# Editing a minibinder against NusB

A proline sits in a loop among the helices of this binding site, its ring offering a small, rigid, nonpolar surface between charged neighbours. It belongs to the target, the transcription antitermination protein NusB from Carnobacteriaceae. Every structure and binding outcome here was computed by a model, and none was measured in the lab.

Target sequence: MSLSPLLNRHQIREKALQAIFQIRSNPELERDEAIKMALLSDLEDTDEQAALPNEPYLRNLVDGVLDNESAINEAFKPYLKKFKLERLAKADVIILQMATYEMVFANNEEVPQAVALNEAIELAKKYCEDSSRKFINGVLSNLMKEAKNLND

Starting binder, 82 residues: QSEREIREAFEREFERILEEKNRILDALDEDDDDDDDDEYGGDSEDFELLDAFRAEGRREAFERIAARFGEEAAQRIYDRLV

Predicted starting complex, target first:
């Protein structure tokens, strides 16, 4: 049965993080393959032939981050303060980029900015060093203040 | 009740949680920013308390919204946000 439950948005964000991480670790990996690999990572081998769930929001996140990376980086870079973007851990950067995409560049009202920030912290709790959570919170909190002003 | 109303209710609750969290962090950091030499903040005990605060706040927010809009509608929208 390709009747696995649809992913909730937190799970979709986890899959997006995994896919982007793989793309940046393996620059020749195609996006479609990275997304497929992330979706398959939870399936048993006997389920490989089952239809993968159609998760439009997963593709939206992955494409949104990768297609807008330079603009996304410019949006949160001022709040990195003393830290340089290229010296941050890879997972930290991806979480910042995904949250910034949802707060500023996703041109719909489906994900409120406060929700996007909270979800970034939940991802950091699972995928980042403990010290990264306060750093990510600080960057995104300041961005949220400015994004409300810009998106009026 | 429209999906938009429920989404906006969750937004207000999550904003409240974040504002209180940031107020707590500010109180813990009463010294000005006299260069902690670029260290990430807080020790692990502070983050454990903040994690527990956020988990309780999220649960209470869900319960308030479910009481107002019905549990099934609140859960559907919650799962599409969180």

The binder began with three helices against the target. Its first lay along target P112, A114, V115 and L117, its second faced target E122 and R133, and its tail met target R9, H10 and R13. Each variant edited the running best, initially this starting design.

## 1. R4E

Put simply, R4E left the binder predicted to stick about as tightly as before. R4, early in the first helix, had no steady contact with the target, which may explain why reversing its charge mattered little. The variant's pose was uncertain, however, and the edit was set aside.

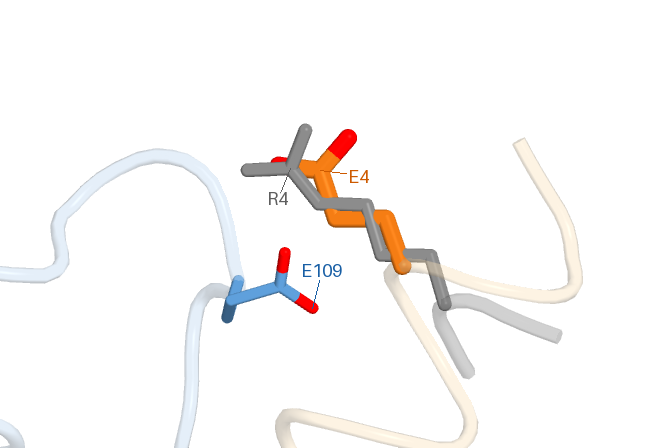
R4E near target E109, with the old side chain in gray, the new one in orange and target residues in blue. These views use one predicted model apiece and draw its polar contacts as dashes; the text follows the consensus of the predictions, so the two can differ.

## 2. L18Y and D38V

For L18Y with D38V, the model expected binding to hold. In the first helix, L18 had rested on target A114 and L117, whereas tyrosine met L117 and M144. In a binder loop, valine reached target K81, F135 and G138, where aspartate had made no lasting contact. Binder F14 and E15 both lost touch with target A114, so gains and losses may have cancelled. Neither edit was kept.

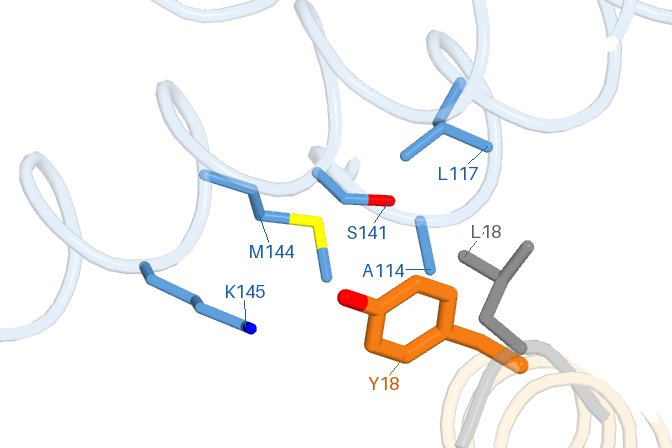
L18Y with target A114, L117 and M144.

## 3. F14V and D51E

Predicted binding after F14V and D51E was worse than that of the running best. F14 had covered target A114, V115 and N118, while D51, in the second helix, formed a salt bridge with target R133. Valine offers less nonpolar surface, and the longer glutamate might misplace the charge. With no reliable pose, either could have been responsible.

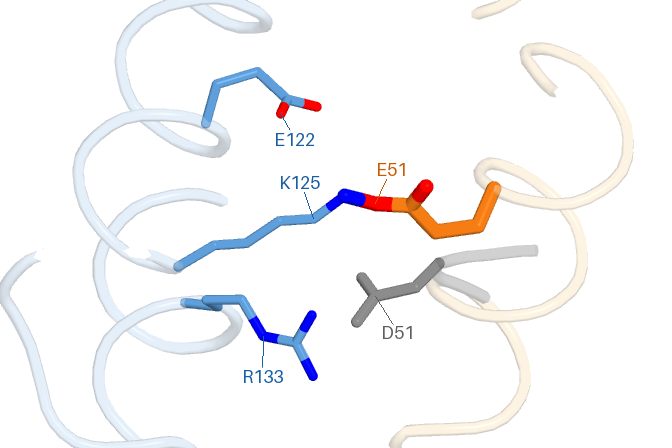
D51E with target E122, K125 and R133.

## 4. R54K and V82A

With R54K and V82A, predicted affinity went down. R54, in the second helix, had leaned on target I121 and paired with E122, close to the like charge of target R133. The terminal V82 had made a backbone hydrogen bond with target H10. Both replacements were smaller, but the model could not place the variant confidently, and their effects could not be separated.

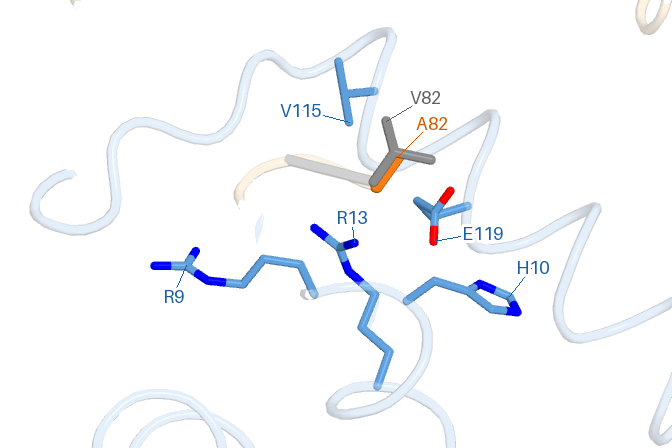
V82A with target R9, H10, R13 and V115.

## 5. E15D and L81F

Together, E15D and L81F disfavored binding in the prediction. E15 had formed a salt bridge with target K148, which the shorter aspartate might struggle to reach. L81, in the third helix, had rested on target P112, its backbone hydrogen-bonded to target R13. No dependable pose showed which edit mattered.

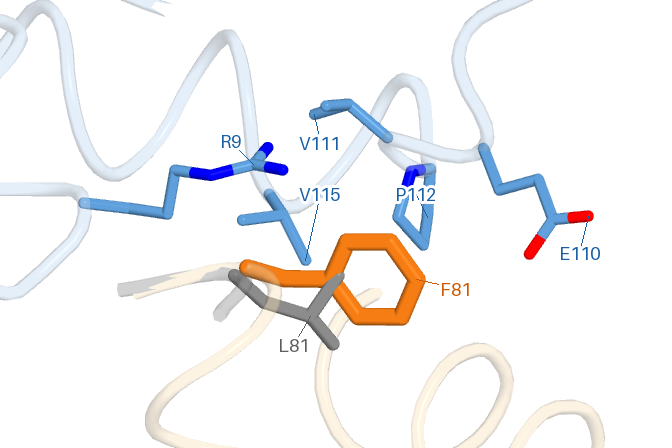
L81F with target E110, V111, P112 and V115.

## 6. V82D

V82D appeared detrimental to modelled binding, and the pose was uncertain. Aspartate could in principle preserve valine's backbone bond to target H10, so that contact did not explain the drop. Perhaps an acid sat poorly near target V115 and E119.

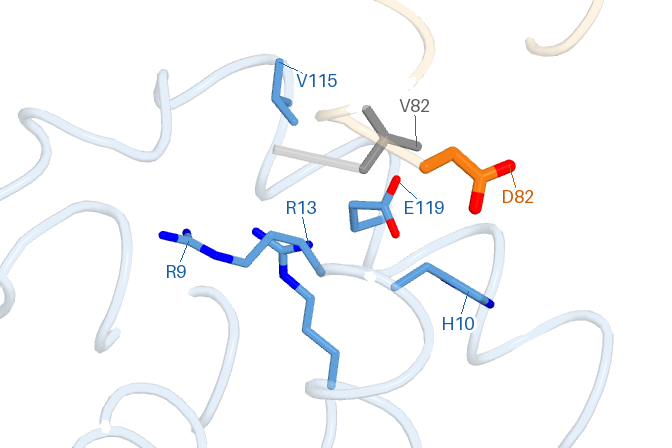
V82D with target H10, R13, V115 and E119.

## 7. R7Y and F47Y

In short, R7Y and F47Y made the binder stick more tightly in the model. R7 had lain against target E110 and P112, which Y7 only grazed. F47, in the second helix, had met target R133 and K134, and Y47 retained R133. Binder R54 no longer crowded target R133, possibly easing repulsion, but the contacts otherwise explained little. The pair became the running best, with neither edit credited alone.

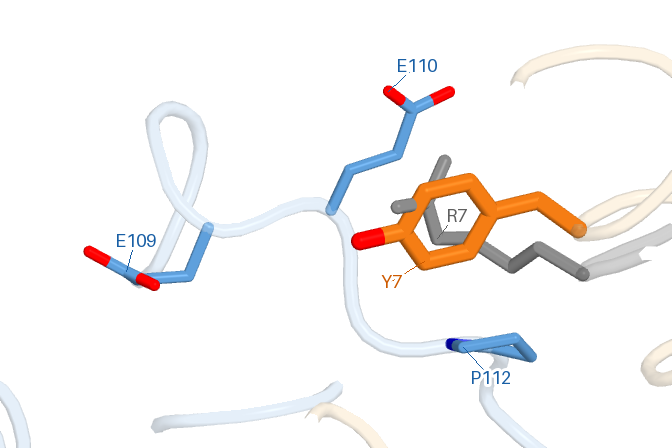
R7Y with target E109, E110 and P112.

## 8. R4N and L25Y

For R4N with L25Y, binding was expected to fall. R4 had been free of steady contacts, and L25, further along the first helix, had only brushed target N137. A bulky ring may fit poorly there, though the second edit and an unresolved pose left that open.

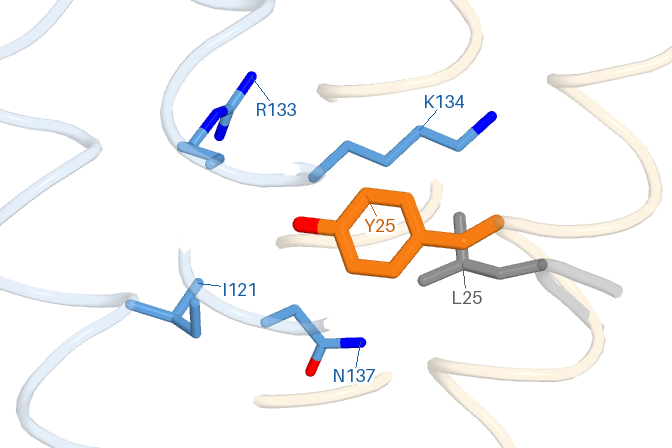
L25Y with target R133, K134 and N137.

## 9. Y7F and L81E

Computed binding after Y7F and L81E was far worse than that of the running best, and no trustworthy pose emerged. Y7F removed a hydroxyl from a ring in light contact with target E110 and P112. L81E put a charge where leucine had covered target P112. That seemed the likelier cost, although this pair could not establish it.

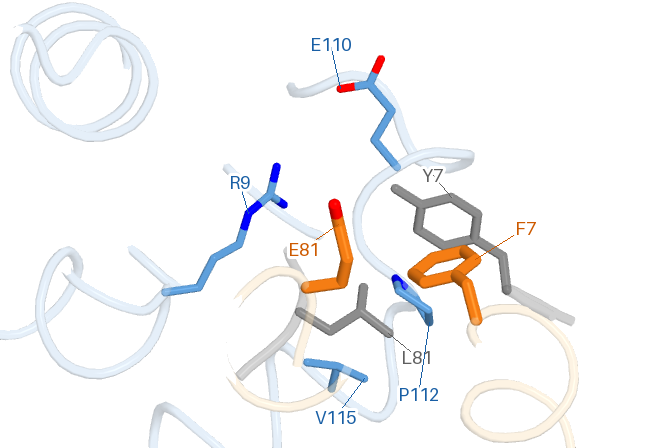
L81E and Y7F with target R9, E110, P112 and V115.

## 10. L25F

Predicted affinity dropped with L25F. Leucine had scarcely reached target N137, while phenylalanine lay against both K134 and N137, so added contact did not mean better binding. Together with the L25Y variant, this suggested that these polar residues were poor partners for an aromatic ring.

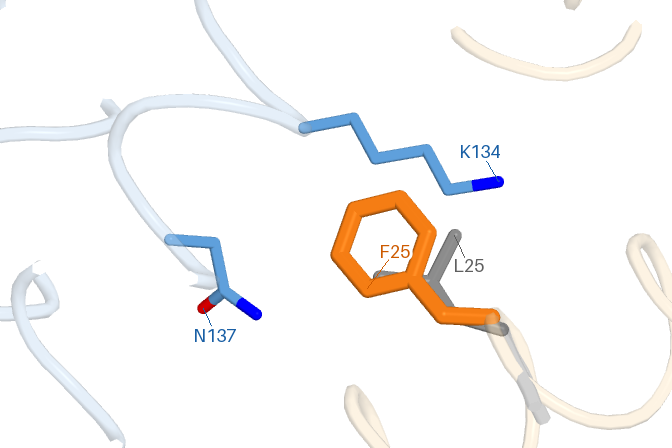
L25F with target K134 and N137.

## 11. L81N

L81N strongly disfavored predicted binding and left the pose in doubt. Leucine had supplied a nonpolar surface for target P112, which a short, polar amide would replace poorly. This single edit supported the idea that position 81 needed hydrophobic bulk, consistent with the L81E variant.

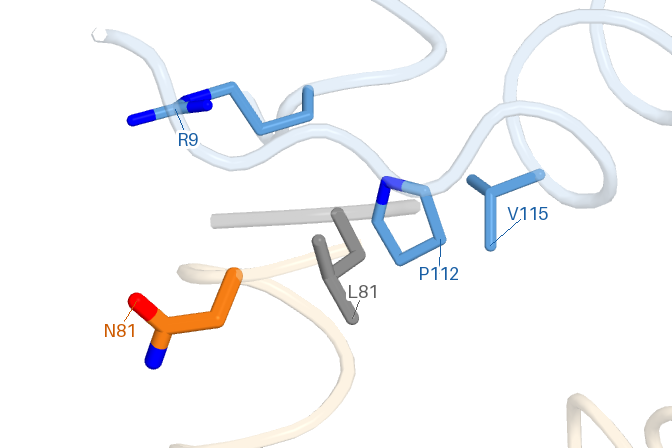
L81N with target R9, P112 and V115.

## 12. D29Y and R80E

D29Y with R80E appeared harmful to computed binding. D29, in the first helix, had formed a salt bridge with target K134, while tyrosine found no steady partner. In the third helix, E80 kept arginine's backbone hydrogen bond to target R9. The lost bridge was a plausible cause, but the charge reversal could also have contributed.

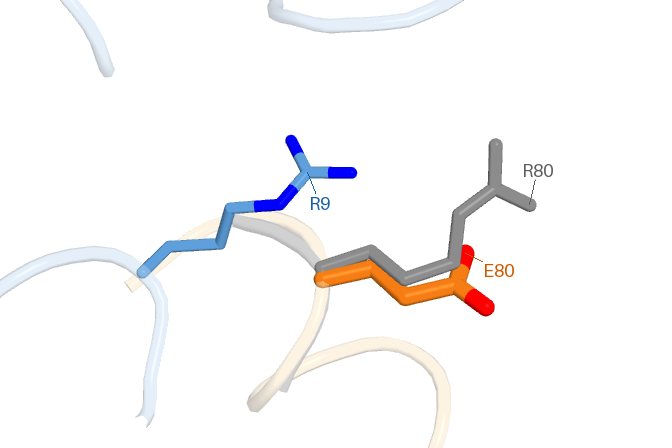
R80E with target R9.

## 13. R58A

Put simply, R58A made the binder stick less tightly in the prediction. From the second helix, arginine had formed a salt bridge with target E122, and alanine made no lasting contact. Binder R54 also ended up near the like charge of target K125. The acidic patch apparently favored a long, positive side chain at 58.

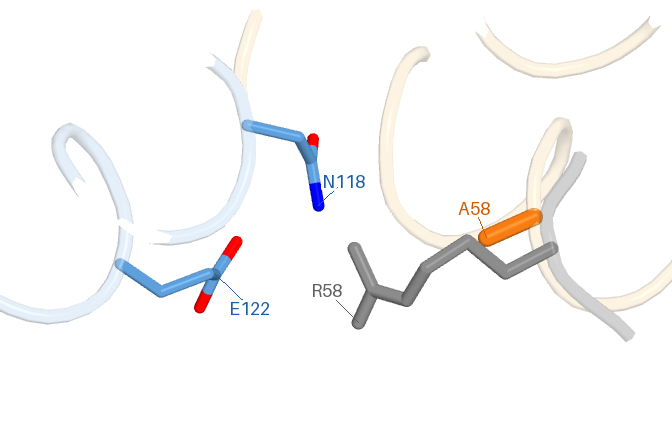
R58A with target N118 and E122.

## 14. R54Q

For R54Q, the model expected binding to rise. Arginine had hydrogen-bonded to target N118 and formed a salt bridge with E122. Glutamine hydrogen-bonded to both and nestled against N118. A neutral amide may have satisfied these partners without bringing positive charge near target K125 and R133, something lysine could not offer either. R54Q joined the running best.

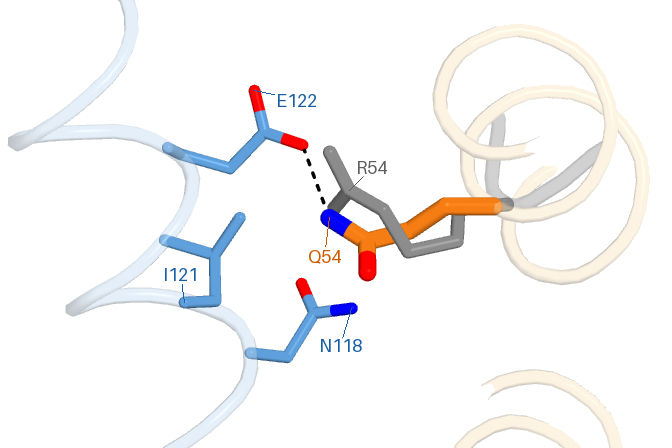
R54Q with target N118, I121 and E122.

## 15. L81Y

Predicted binding after L81Y was better than that of the running best, and the edit was carried forward. Leucine had touched target P112 and V115. Tyrosine spread across E110, V111 and P112 and kept the backbone bond to target R13, while binder F10 settled onto target P112 and V115.

The ring probably supplied the nonpolar cover that asparagine and glutamate lacked. Phenylalanine had been tried only alongside E15D, so the value of the hydroxyl remained unclear.

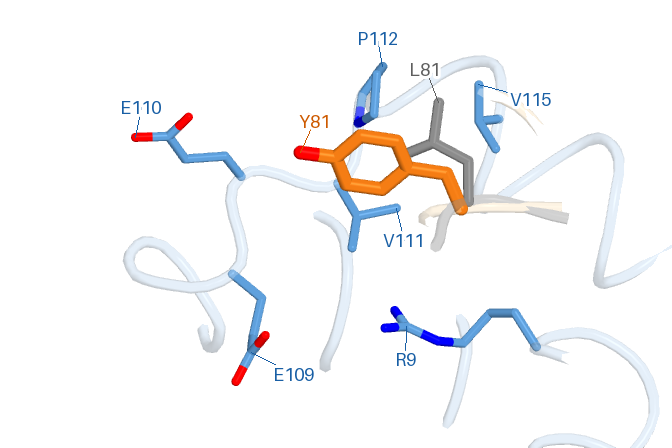
L81Y with target E110, V111, P112 and V115.

## 16. D35E

With D35E, predicted affinity stayed flat. Neither acid made steady contact with the target from this binder loop, so the extra length presumably had little to act on. The edit was not kept.

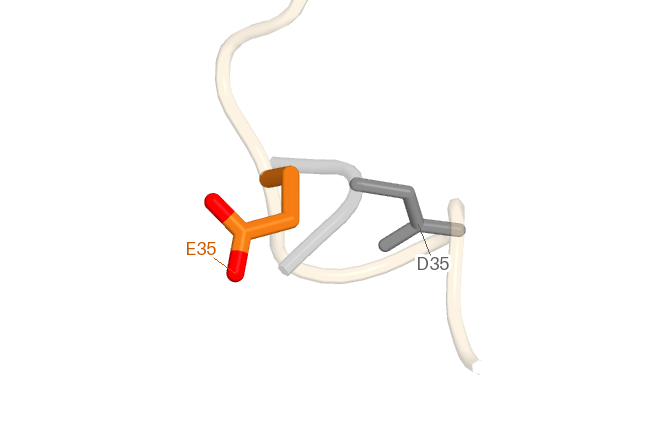
D35E, with the old binder laid onto the new pose and no target residue close enough to draw.

## 17. E15L

E15L had a neutral influence on modelled binding and was set aside. Glutamate's salt bridge with target K148 gave way to glancing contact between leucine and target A114 and M144. Binder Y40 also picked up target F83 and F135. Either the bridge was worth little or these contacts made up for it.

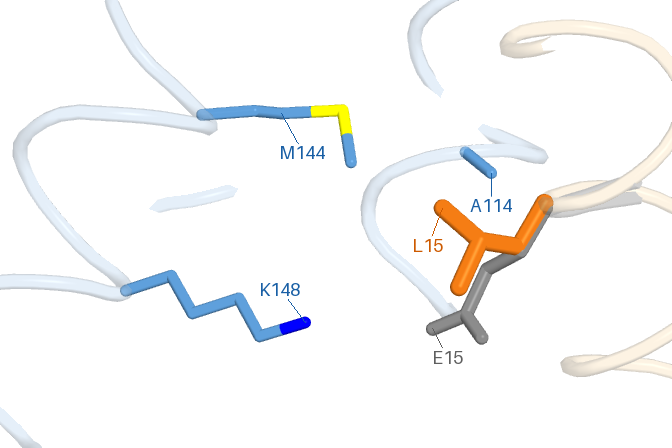
E15L with target A114, M144 and K148.

## 18. Q54R

Q54R appeared severely detrimental to predicted binding. Glutamine had fitted against target N118 and I121, hydrogen-bonding to the N118 backbone and to E122. With arginine restored, the model found no convincing pose. This reinforced the case for a neutral side chain, though the size of the drop was unexplained, since earlier designs had accommodated arginine.

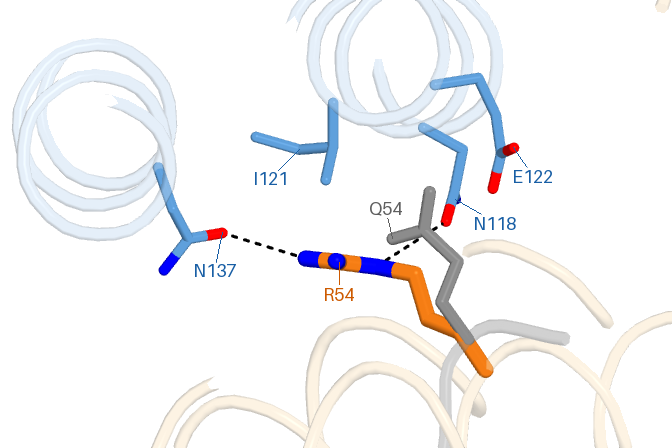
Q54R with target N118, I121 and E122.

## 19. K21M and R80K

Simply put, K21M and R80K made the binder stick more tightly, as modelled. In the first helix, K21 had hydrogen-bonded to target N137, whereas methionine lay against the nonpolar target I121. K80 preserved the backbone bond to target R9. The new hydrophobic contact was a plausible source of the gain, but neither edit was tested alone. Both were kept.

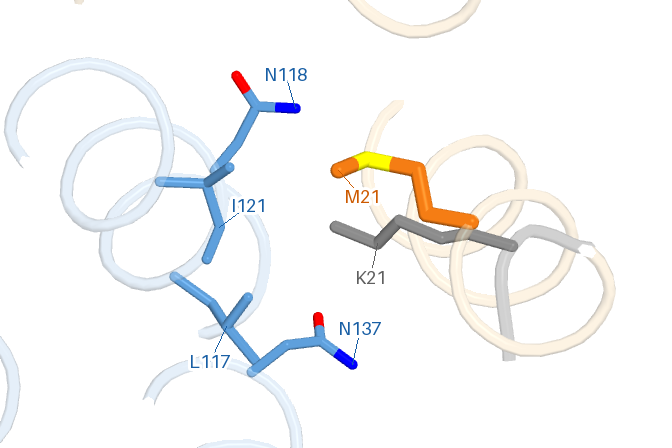
K21M with target L117, N118, I121 and N137.

## What the predictions favored

The best design carried R7Y, K21M, F47Y, R54Q, R80K and L81Y. Its predicted binding was far better than the start's, and its modelled interface was confident.

Final binder: QSEREIYEAFEREFERILEEMNRILDALDEDDDDDDDDEYGGDSEDYELLDAFQAEGRREAFERIAARFGEEAAQRIYDKYV

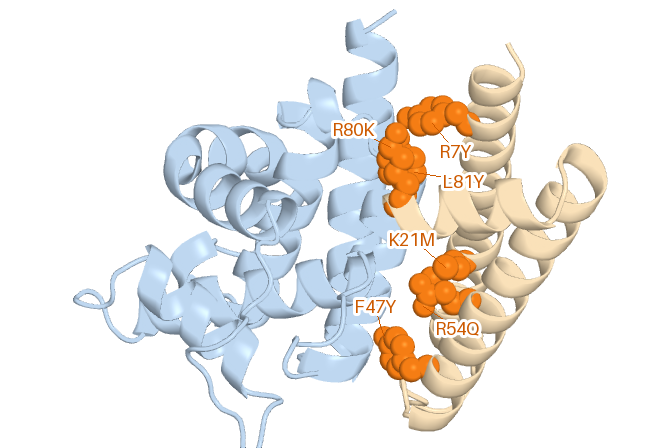
The final complex, with the target in pale blue, the binder in pale orange and side chains that differ from the start as orange spheres.

The predictions favored nonpolar cover for target P112 and the helix beyond it. Binder Y7, F10 and Y81 gathered around the proline, with both tyrosines hydrogen-bonding to the backbone of target E110. Binder F14, L18 and M21 continued over target A114, V115, L117 and I121. Of these, the tyrosine at 81 had the clearest support.

The polar side of the site favored a neutral amide at binder position 54, against target N118 and E122, and an arginine at 58, reaching target E119 and E122. Binder acids at 29 and 51 paired with target K134 and R133, beside binder Y47, though none of these was tested alone. The backbone of binder residues 80 to 82 held target R9, H10 and R13.

The changes to avoid, by these predictions, were a short polar or acidic side chain at 81, a positive charge at 54, trimming R58, an acid at 82 and an aromatic ring at 25.